Interviewer: How does an antibody grip a site where greasy loop residues lie among acidic and amide side chains? It has to cover the former without stranding the latter. The target is an FeS cluster biogenesis domain-containing protein from Chloroflexota.

Its sequence: MKISDKAKQELLKIRTDRLKDPTKTLKIVTFPLWQGEGDFGIVIQEKFDTDVIIKDENGSELLSVDAHISETVEKAALDFIVVNNMPSFKIDIY

The starting antibody Fv: VH: QVQLQESGPGLVKPSETLSLTCTVSGFSSSRYTDHWVRQAPGKGLEWLGLIKNDTNPHYNTPFTSRLTISVDTSKNQFSLKLSSVTAADTAVYYCARFDSQYDFHWGQGTLVTVSS VL: EIVLTQSPDFQSVTPKEKVTITCRASQSVGLVLHWYQQKPDQSPKLLIKHTSASDSGIPSRFSGSGSGTDFTLTINSLEAEDAATYYCQQIWKPTVTFGQGTKLEIK

Folding the sequences together gives this model.
């Protein structure tokens, strides 16, 4: 997965500010667990040992992905943009 | 072990409202969606809709005007109401919970017959 | 809406034979396609999730393949207990849909 610098900064901020429960992490999910815009979303959800971990260049965890969708996510790009005056993550598959 | 159990009347008169409740036990995941699926006698599976416990429901298009799905988190229950029923609504009704590992946990199903 | 069309609707099969069931989607669902087994008077049981990943405890004779619009469930060396109806299911926003089912009977 290609992750923009803006997206990395926002993910690390959310992990610091919002991840209080050590049993949970930021995960990429699909419908029906994701019901917002686009085919993919980022939610706070339980960790599983089978998750694939996406890390930054320093080895810090950014995101987890369910193993069953990890191949599709590898082909994706993640950005942090403004949509309708609202900051949001955008995930596109190429 | 996760268990789902449907409850409600097995017989409903035409033009009335079909009402069912699903009680969930043994479930510990923080993220899930709750679904209703039905199966008319001798027919295939038909998805009716879903609800996430803190958001608006999503209904299958044919049911948008007749179907209400709701949640009671204090009782770990979710419910189905289908208004203006006809004989075509006779089916086995399943509740199901979709978990964060992408698995459906199904109830045993309950037969609801629409008859005078 | 995405329509899933299974083939065949019905098949009478001999034990130990290989069985192939197909599912065609009216538009691409990527890899988000699941296979279920349903025996009479029972709830559906998940066999294969995300096209090819076996669910826990599923016999190795069951396998799935495909992508996009064309998907296959394969049963290598059929056993008598595999007599059931099989459904494909897609979960690609905004709805969940099932195929019409494929009934397998033992000769």
């Amino acid at each position: 997965m290609k992750i923009s610098d803006k997206a990395k900064q926002e993910l690390l901020k959310i992990r610091t500010d919002r991840l209080k429960d050590p049993t949970k992490t930021l995960k990429i999910v699909t419908f029906p667990l994701w019901q917002g815009e686009g085919d993919f979303g980022i939610v706070i959800q339980e960790k599983f040992d089978t998750d694939v971990i996406i890390k930054d260049e320093n080895g810090s965890e950014l995101l987890s992905v369910d193993a069953h969708i990890s191949e599709t996510v590898e082909k994706a790009a993640l950005d942090f943009i403004v949509v309708n005056n609202m900051p949001s993550f955008k995930i596109d598959i190429y | 072990q996760v268990q789902l159990q449907e409850s409600g009347p097995g017989l409903v008169k035409p033009s009335e409202t079909l009402s069912l409740t699903c009680t969930v036990s043994g479930f510990s995941s923080s993220r899930y969606t709750d679904h209703w699926v039905r199966q008319a006698p001798g027919k295939g599976l038909e998805w009716l809709g879903l609800i996430k416990n803190d958001t608006n429901p999503h209904y299958n298009t044919p049911f948008t005007s007749r179907l209400t799905i709701s949640v009671d988190t204090s009782k770990n229950q979710f419910s189905l109401k289908l208004s203006s029923v006809t004989a075509a609504d006779t089916a086995v009704y399943y509740c199901a919970r979709f978990d964060s590992q992408y698995d459906f946990h199904w109830g045993q199903g309950t037969l609801v017959t629409v008859s005078s | 809406e995405i329509v899933l069309t299974q083939s065949p609707d019905f098949q009478s099969v001999t034990p130990k034979e290989k069985v192939t069931i197909t599912c065609r989607a009216s538009q691409s669902v990527g890899l988000v396609l699941h296979w279920y087994q349903q025996k009479p008077d029972q709830s559906p049981k998940l066999l294969i999730k995300h096209t090819s990943a076996s669910d826990s405890g599923i016999p190795s004779r069951f396998s799935g393949s495909g992508s996009g619009t064309d998907f296959t469930l394969t049963i290598n060396s059929l056993e008598a207990e595999d007599a059931a109806t099989y459904y494909c299911q897609q979960i690609w926003k905004p709805t969940v849909t099932f195929g019409q089912g494929t009934k397998l009977e033992i000769k």

Designer: The structures and binding changes all come from a predictive model, with nothing measured at the bench. HC and LC mark the binder's heavy and light chains, each numbered sequentially rather than by an antibody scheme.

Interviewer: What does HC H to K at position 58 do?

Designer: The mutant is predicted to bind more tightly and becomes the incumbent, the design that further substitutions build on. In CDR-H2, histidine lies against target Q35 and hydrogen-bonds to it. Lysine keeps only the packing, but HC Y102 now meets target I69 and LC L31 meets target E71, so the benefit may come from a small shift across the interface.

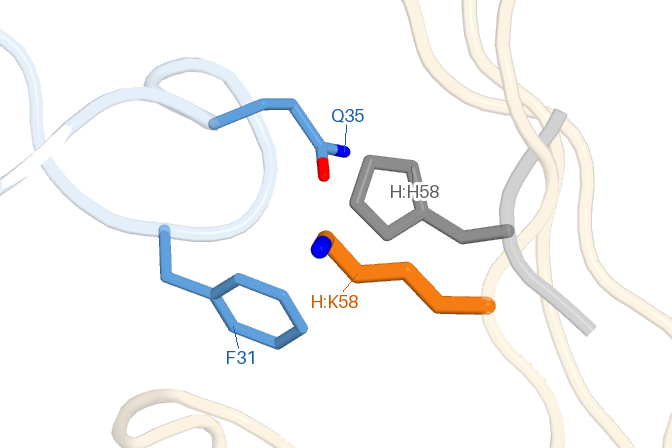
HC H to K at position 58, with the old side chain gray, the new one orange, and target F31 and Q35 blue. These views use one predicted model apiece and draw its polar contacts as dashes; only those that persist from model to model count as bonds in the text.

Interviewer: And LC P to Y at position 94?

Designer: That is expected to hurt, so proline stays. This CDR-L3 proline only grazes target F31, and tyrosine merely brushes the target's F31 and G36 to G38. Both newly gained contacts vanish, and LC K93 leaves target F31. Proline's rigidity may hold the loop in shape.

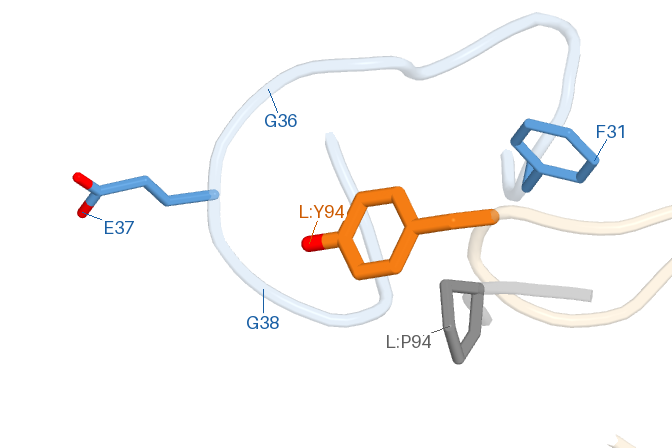
LC P to Y at position 94, with target F31, G36, E37 and G38.

Interviewer: What about HC T to Y at position 33?

Designer: It is far inferior by the score. Threonine in CDR-H1 rests on target P32, while the mutant has no reliable modelled placement. I suspect there is too little room for a ring.

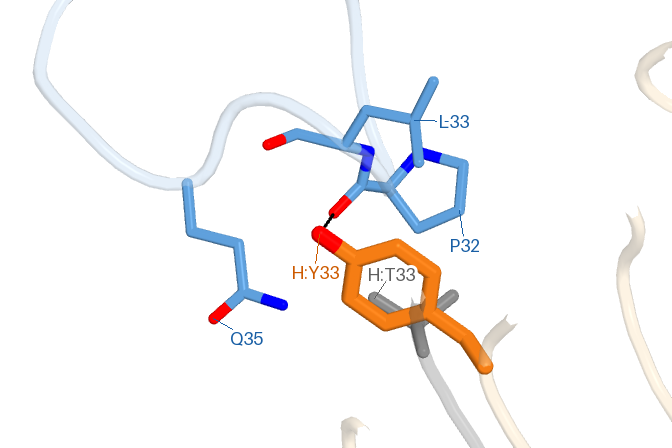
HC T to Y at position 33, with target P32, L33 and Q35.

Interviewer: And HC T to N at position 33?

Designer: It too is predicted to bind much more weakly, and its placement is again uncertain. Asparagine is near threonine in size, so bulk cannot be the whole story. Threonine, which stays, may suit target P32 through its branched shape and methyl group.

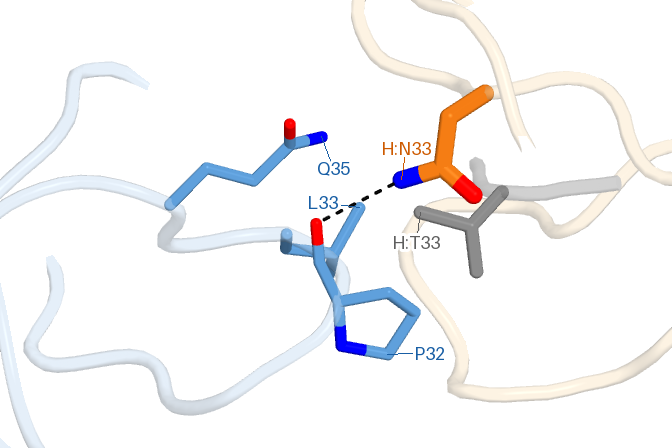
HC T to N at position 33, with target P32, L33 and Q35.

Interviewer: Take HC R to P at position 31, HC K to R at position 58 and LC L to I at position 31 together.

Designer: They are predicted to destabilize the complex greatly, and none is kept. In the incumbent, HC R31 contacts target L33, V43 and Q45, HC K58 meets target Q35, and LC L31 meets target E71. Proline could distort CDR-H1, but with no trustworthy arrangement for the mutant, the cause remains open.

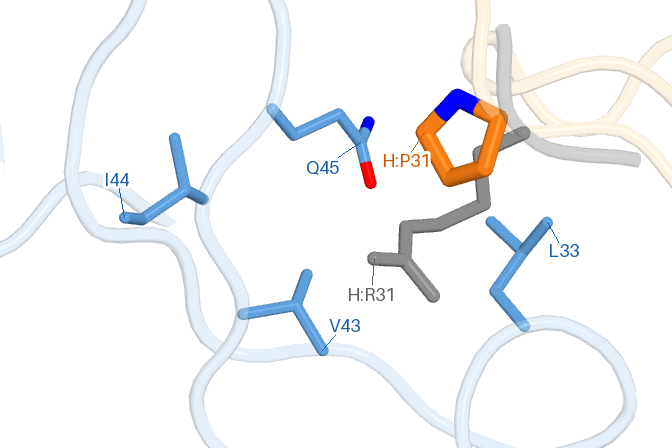
HC R to P at position 31, with target L33, V43, I44 and Q45.

Interviewer: How does LC G to H at position 30 fare?

Designer: This mutant is expected to be a much stronger binder and is the new incumbent. Glycine in CDR-L1 makes no lasting contact, whereas histidine lays its ring against target T72 and I93. Covering that surface apparently outweighs a lost hydrogen bond between HC Y102 and target T30.

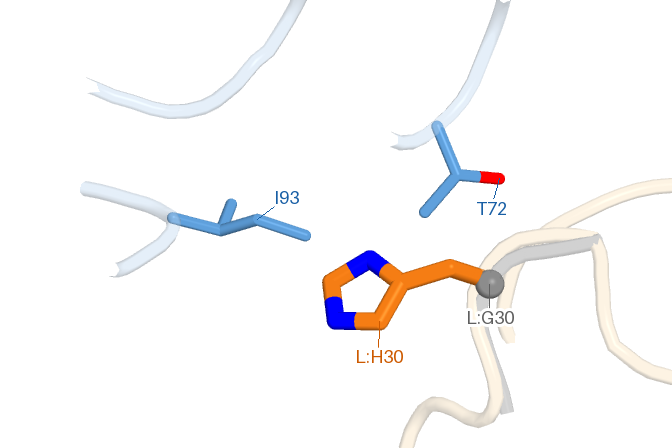
LC G to H at position 30, with target T72 and I93.

Interviewer: What comes of LC W to L at position 92?

Designer: It is expected to hurt badly, so tryptophan remains. The broad indole in CDR-L3 spans target D39, F40 and I93, while leucine hardly reaches target F31 and D39. Neighbouring LC K93 also loses its salt bridge to target D39. A large, flat side chain seems to support this whole patch.

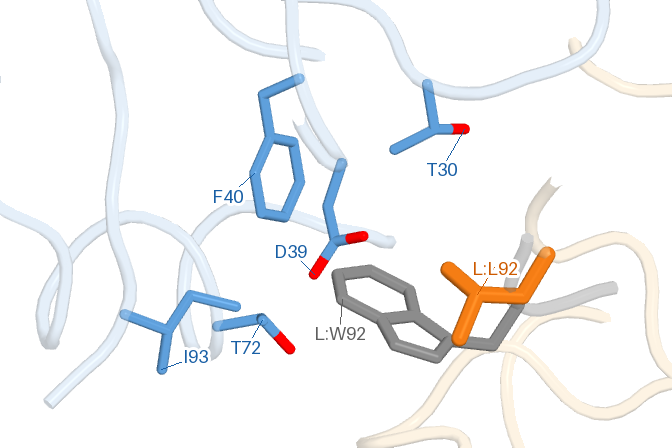
LC W to L at position 92, with target T30, D39, F40, T72 and I93.

Interviewer: And HC F to W at position 98?

Designer: The mutant is predicted to bind more weakly and is set aside. Phenylalanine in CDR-H3 covers target P32 and L33, but tryptophan keeps only P32. HC Y102 also loses its hold on target L33 and the target T30 backbone, which suggests that the larger ring displaces it.

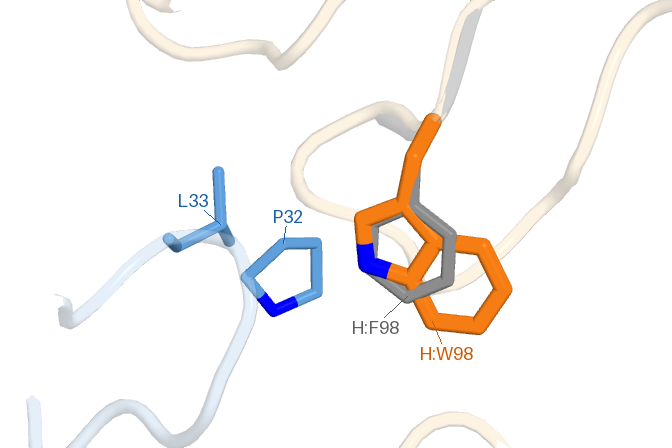
HC F to W at position 98, with target P32 and L33.

Interviewer: What about HC Y to H at position 102, LC H to W at position 30 and LC L to N at position 31?

Designer: The combination is far inferior by the score, and the incumbent stands. HC Y102 hydrogen-bonds to the target T30 backbone and presses against target L33, D66 and I69, all of which histidine only skims. LC W30 still covers target T72 and I93, while LC N31 trades packing on target E71 for hydrogen bonds to target T72 and the H68 backbone. Losing tyrosine's reach is the likeliest cause, though it is not isolated.

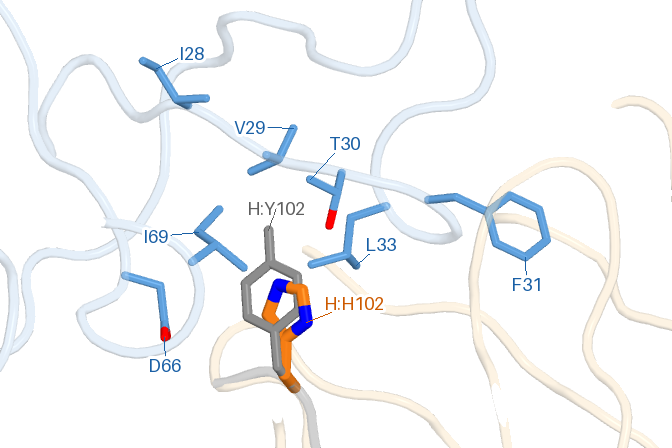
HC Y to H at position 102, with target residues including T30, L33, D66 and I69.

Interviewer: And HC Y to F at position 32, L to Y at position 50 and Y to R at position 102?

Designer: That mutant is expected to be a much weaker binder and is dropped. Either ring at HC 32 scarcely meets target L33. HC Y50 keeps leucine's contact with target F31, adding target P32 and a hydrogen bond to Q35. HC R102, however, finds no stable partner, which again hints that the tyrosine there matters.

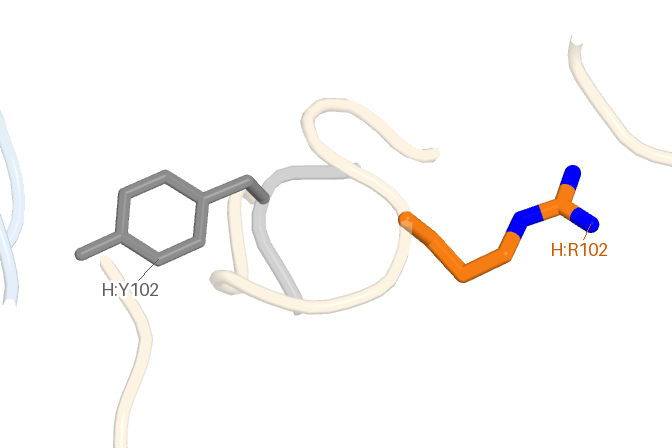
HC Y to R at position 102, with the old binder laid onto the new pose and no target residue near enough to draw.

Interviewer: Consider HC S to T at position 30, HC R to F at position 31 and LC K to G at position 49.

Designer: Together they are predicted to stabilize the complex, and all three enter the incumbent. HC 30 gives up its hydrogen bonds to target E46, and LC 49, in the framework, lets go of target H68. But where arginine lies against target V43 and Q45, HC F31 also reaches target V29 and L33. A nonpolar ring on this greasy patch plausibly pays for the losses, although no substitution can be credited alone.

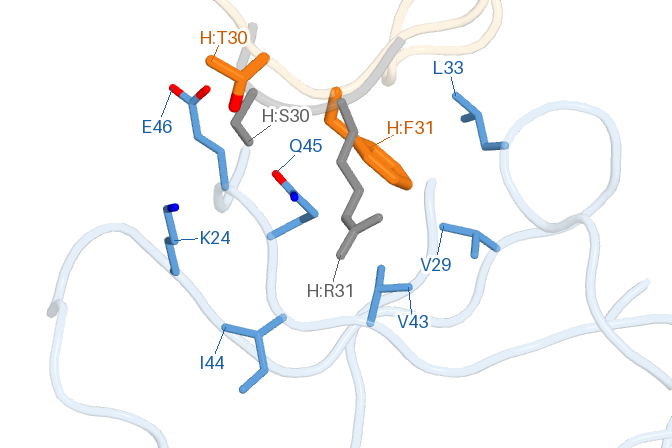
HC R to F at position 31 and S to T at position 30, with target residues including V29, L33, V43, Q45 and E46.

Interviewer: What follows from HC F to Y at position 31, T to V at position 33 and L to F at position 50?

Designer: They are expected to hurt greatly and are not kept. HC Y31 hydrogen-bonds to the target L33 backbone but loses target V29. HC V33 adds target L33 to its P32 contact, and HC F50 spreads from target F31 onto P32 and Q35. Meanwhile HC H35 loses target P32 and HC K58 loses target Q35, so crowding may be at work.

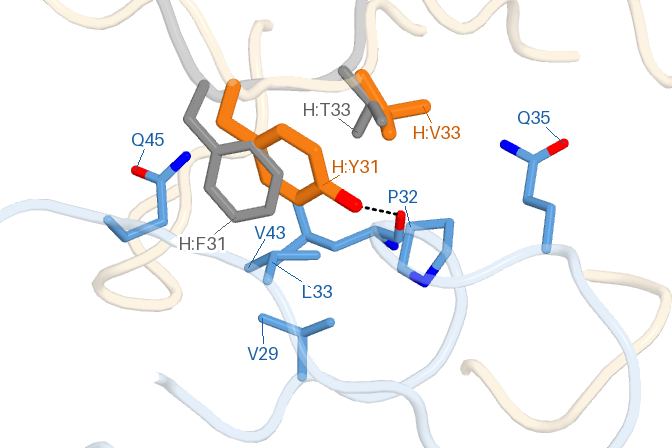
HC F to Y at position 31 and T to V at position 33, with target V29, P32, L33, Q35, V43 and Q45.

Interviewer: And LC V to M at position 96?

Designer: It is predicted to bind far more weakly, so valine stays. Valine in CDR-L3 touches target F31, and methionine extends to target P32 as well. Despite some gains elsewhere, LC I91 loses target P32 and LC K93 no longer packs against target D39. The longer chain probably intrudes on space that is already well filled.

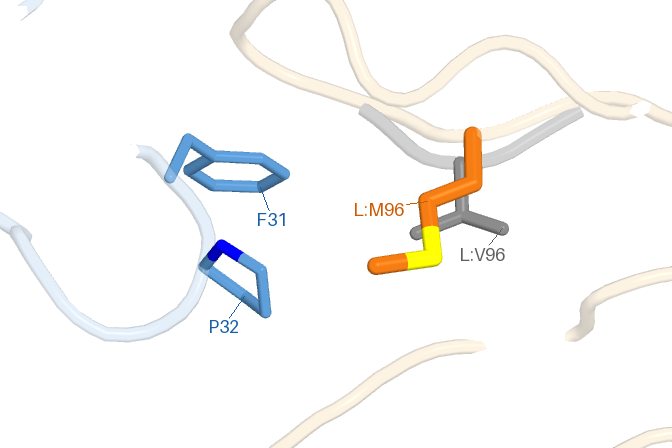
LC V to M at position 96, with target F31 and P32.

Interviewer: How about HC L to Q at position 50?

Designer: By the score it is far inferior, and leucine is retained. Leucine in CDR-H2 sits against the target F31 ring, whereas glutamine makes only glancing contact with target F31, P32 and Q35. LC V96 loses that ring too. A polar amide seems a poor wall for a hydrophobic pocket.

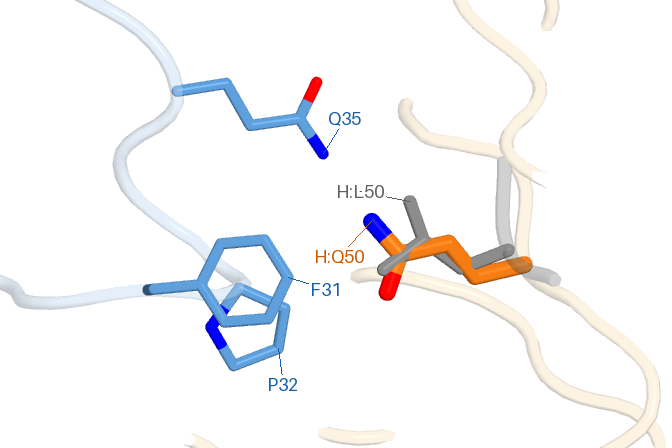
HC L to Q at position 50, with target F31, P32 and Q35.

Interviewer: Take HC F to W at position 31, HC N to G at position 56 and LC H to D at position 30.

Designer: They are predicted to destabilize the complex severely, leaving the incumbent in place. HC W31 misses target V29, and HC G56 loses a faint contact with target Q35. LC D30 forms a salt bridge with target K75 but abandons target T72 and I93. A charge pair competing with water may not repay the lost packing, though the effects cannot be separated.

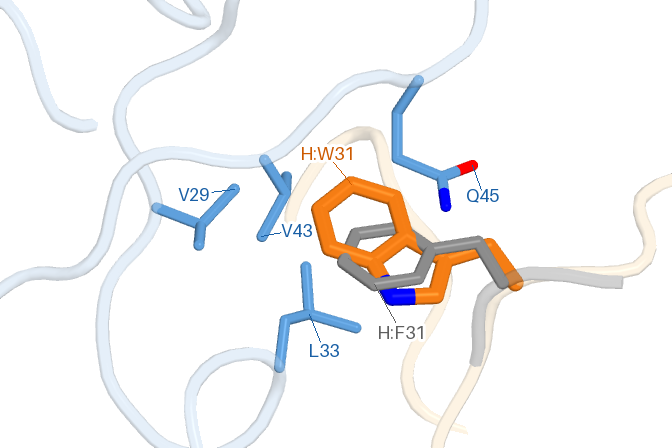
HC F to W at position 31, with target V29, L33, V43 and Q45.

Interviewer: What does LC I to L at position 91 do?

Designer: Predicted binding is essentially unchanged, and isoleucine stays. In CDR-L3 it contacts target F31 and P32, while leucine keeps only P32. Small gains elsewhere, such as LC K93 meeting target G38, may compensate.

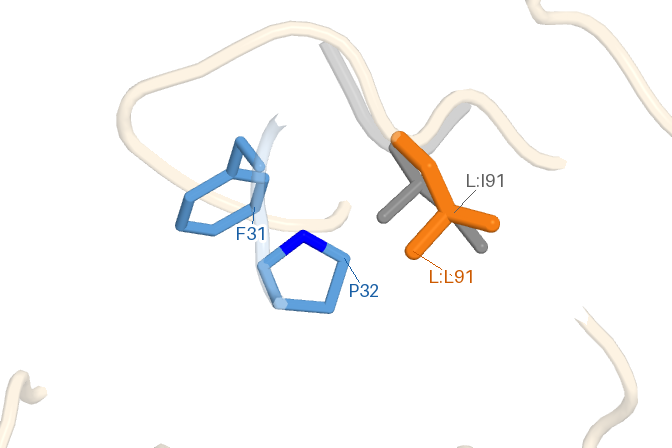
LC I to L at position 91, with target F31 and P32.

Interviewer: And HC K to E at position 52, HC K to Y at position 58 and LC L to Q at position 31?

Designer: This mutant is expected to be a far weaker binder and is not carried forward. Both lysines lie against target Q35; HC E52 hydrogen-bonds to it instead, and HC Y58 turns to target F31. LC Q31 keeps its contact with target E71 and adds a hydrogen bond. HC T33 loses target P32, but the contacts do not clearly explain so large a drop.

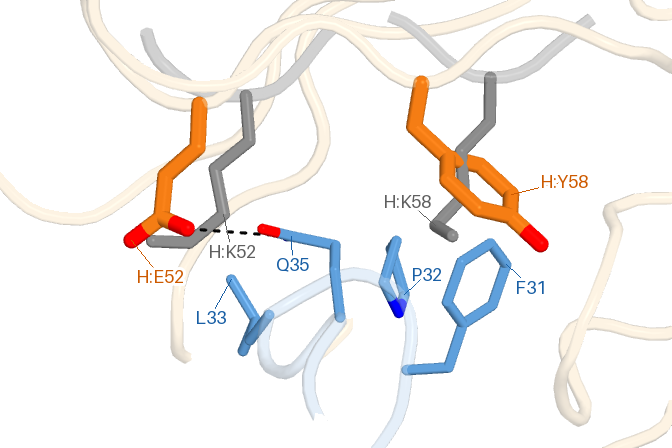
HC K to E at position 52 and K to Y at position 58, with target F31, P32, L33 and Q35.

Interviewer: Which design ranks highest overall?

Designer: The incumbent, carrying HC T30, F31 and K58 with LC H30 and G49. It is predicted to bind much more tightly than the start, and its interface is modelled with confidence.

Its sequence: VH: QVQLQESGPGLVKPSETLSLTCTVSGFSSTFYTDHWVRQAPGKGLEWLGLIKNDTNPKYNTPFTSRLTISVDTSKNQFSLKLSSVTAADTAVYYCARFDSQYDFHWGQGTLVTVSS VL: EIVLTQSPDFQSVTPKEKVTITCRASQSVHLVLHWYQQKPDQSPKLLIGHTSASDSGIPSRFSGSGSGTDFTLTINSLEAEDAATYYCQQIWKPTVTFGQGTKLEIK

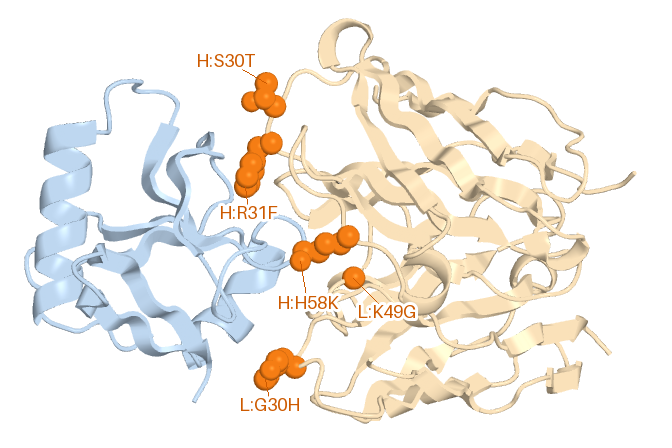
The whole final complex, with the target pale blue, the binder pale orange and the side chains that differ from the start as orange spheres.

Interviewer: So what does this target want from a binder?

Designer: The predictions favor a snug, largely nonpolar pocket around the target's F31, P32 and L33 loop. HC T33, H35, L50 and F98 build it with LC I91 and V96. Fit appears to matter: threonine at HC 33, leucine at HC 50, phenylalanine rather than tryptophan at HC 98 and a short branched chain at LC 96, while LC 91 accepts isoleucine or leucine.

Around the pocket they favor rings. HC Y102 reaches the target T30 backbone, LC W92 covers target D39, F40 and I93, and LC H30, the largest isolated gain, covers target T72 and I93. Phenylalanine at HC 31 seems to suit target V29, L33 and V43, though that evidence comes from combined substitutions. Lysine at HC 58 and proline at LC 94 are also preferred.

They argue against enlarging the pocket's lining, putting amides into it, or replacing HC Y102 and LC W92. Extra hydrogen bonds or salt bridges offer no assurance of tighter predicted binding when existing packing is lost.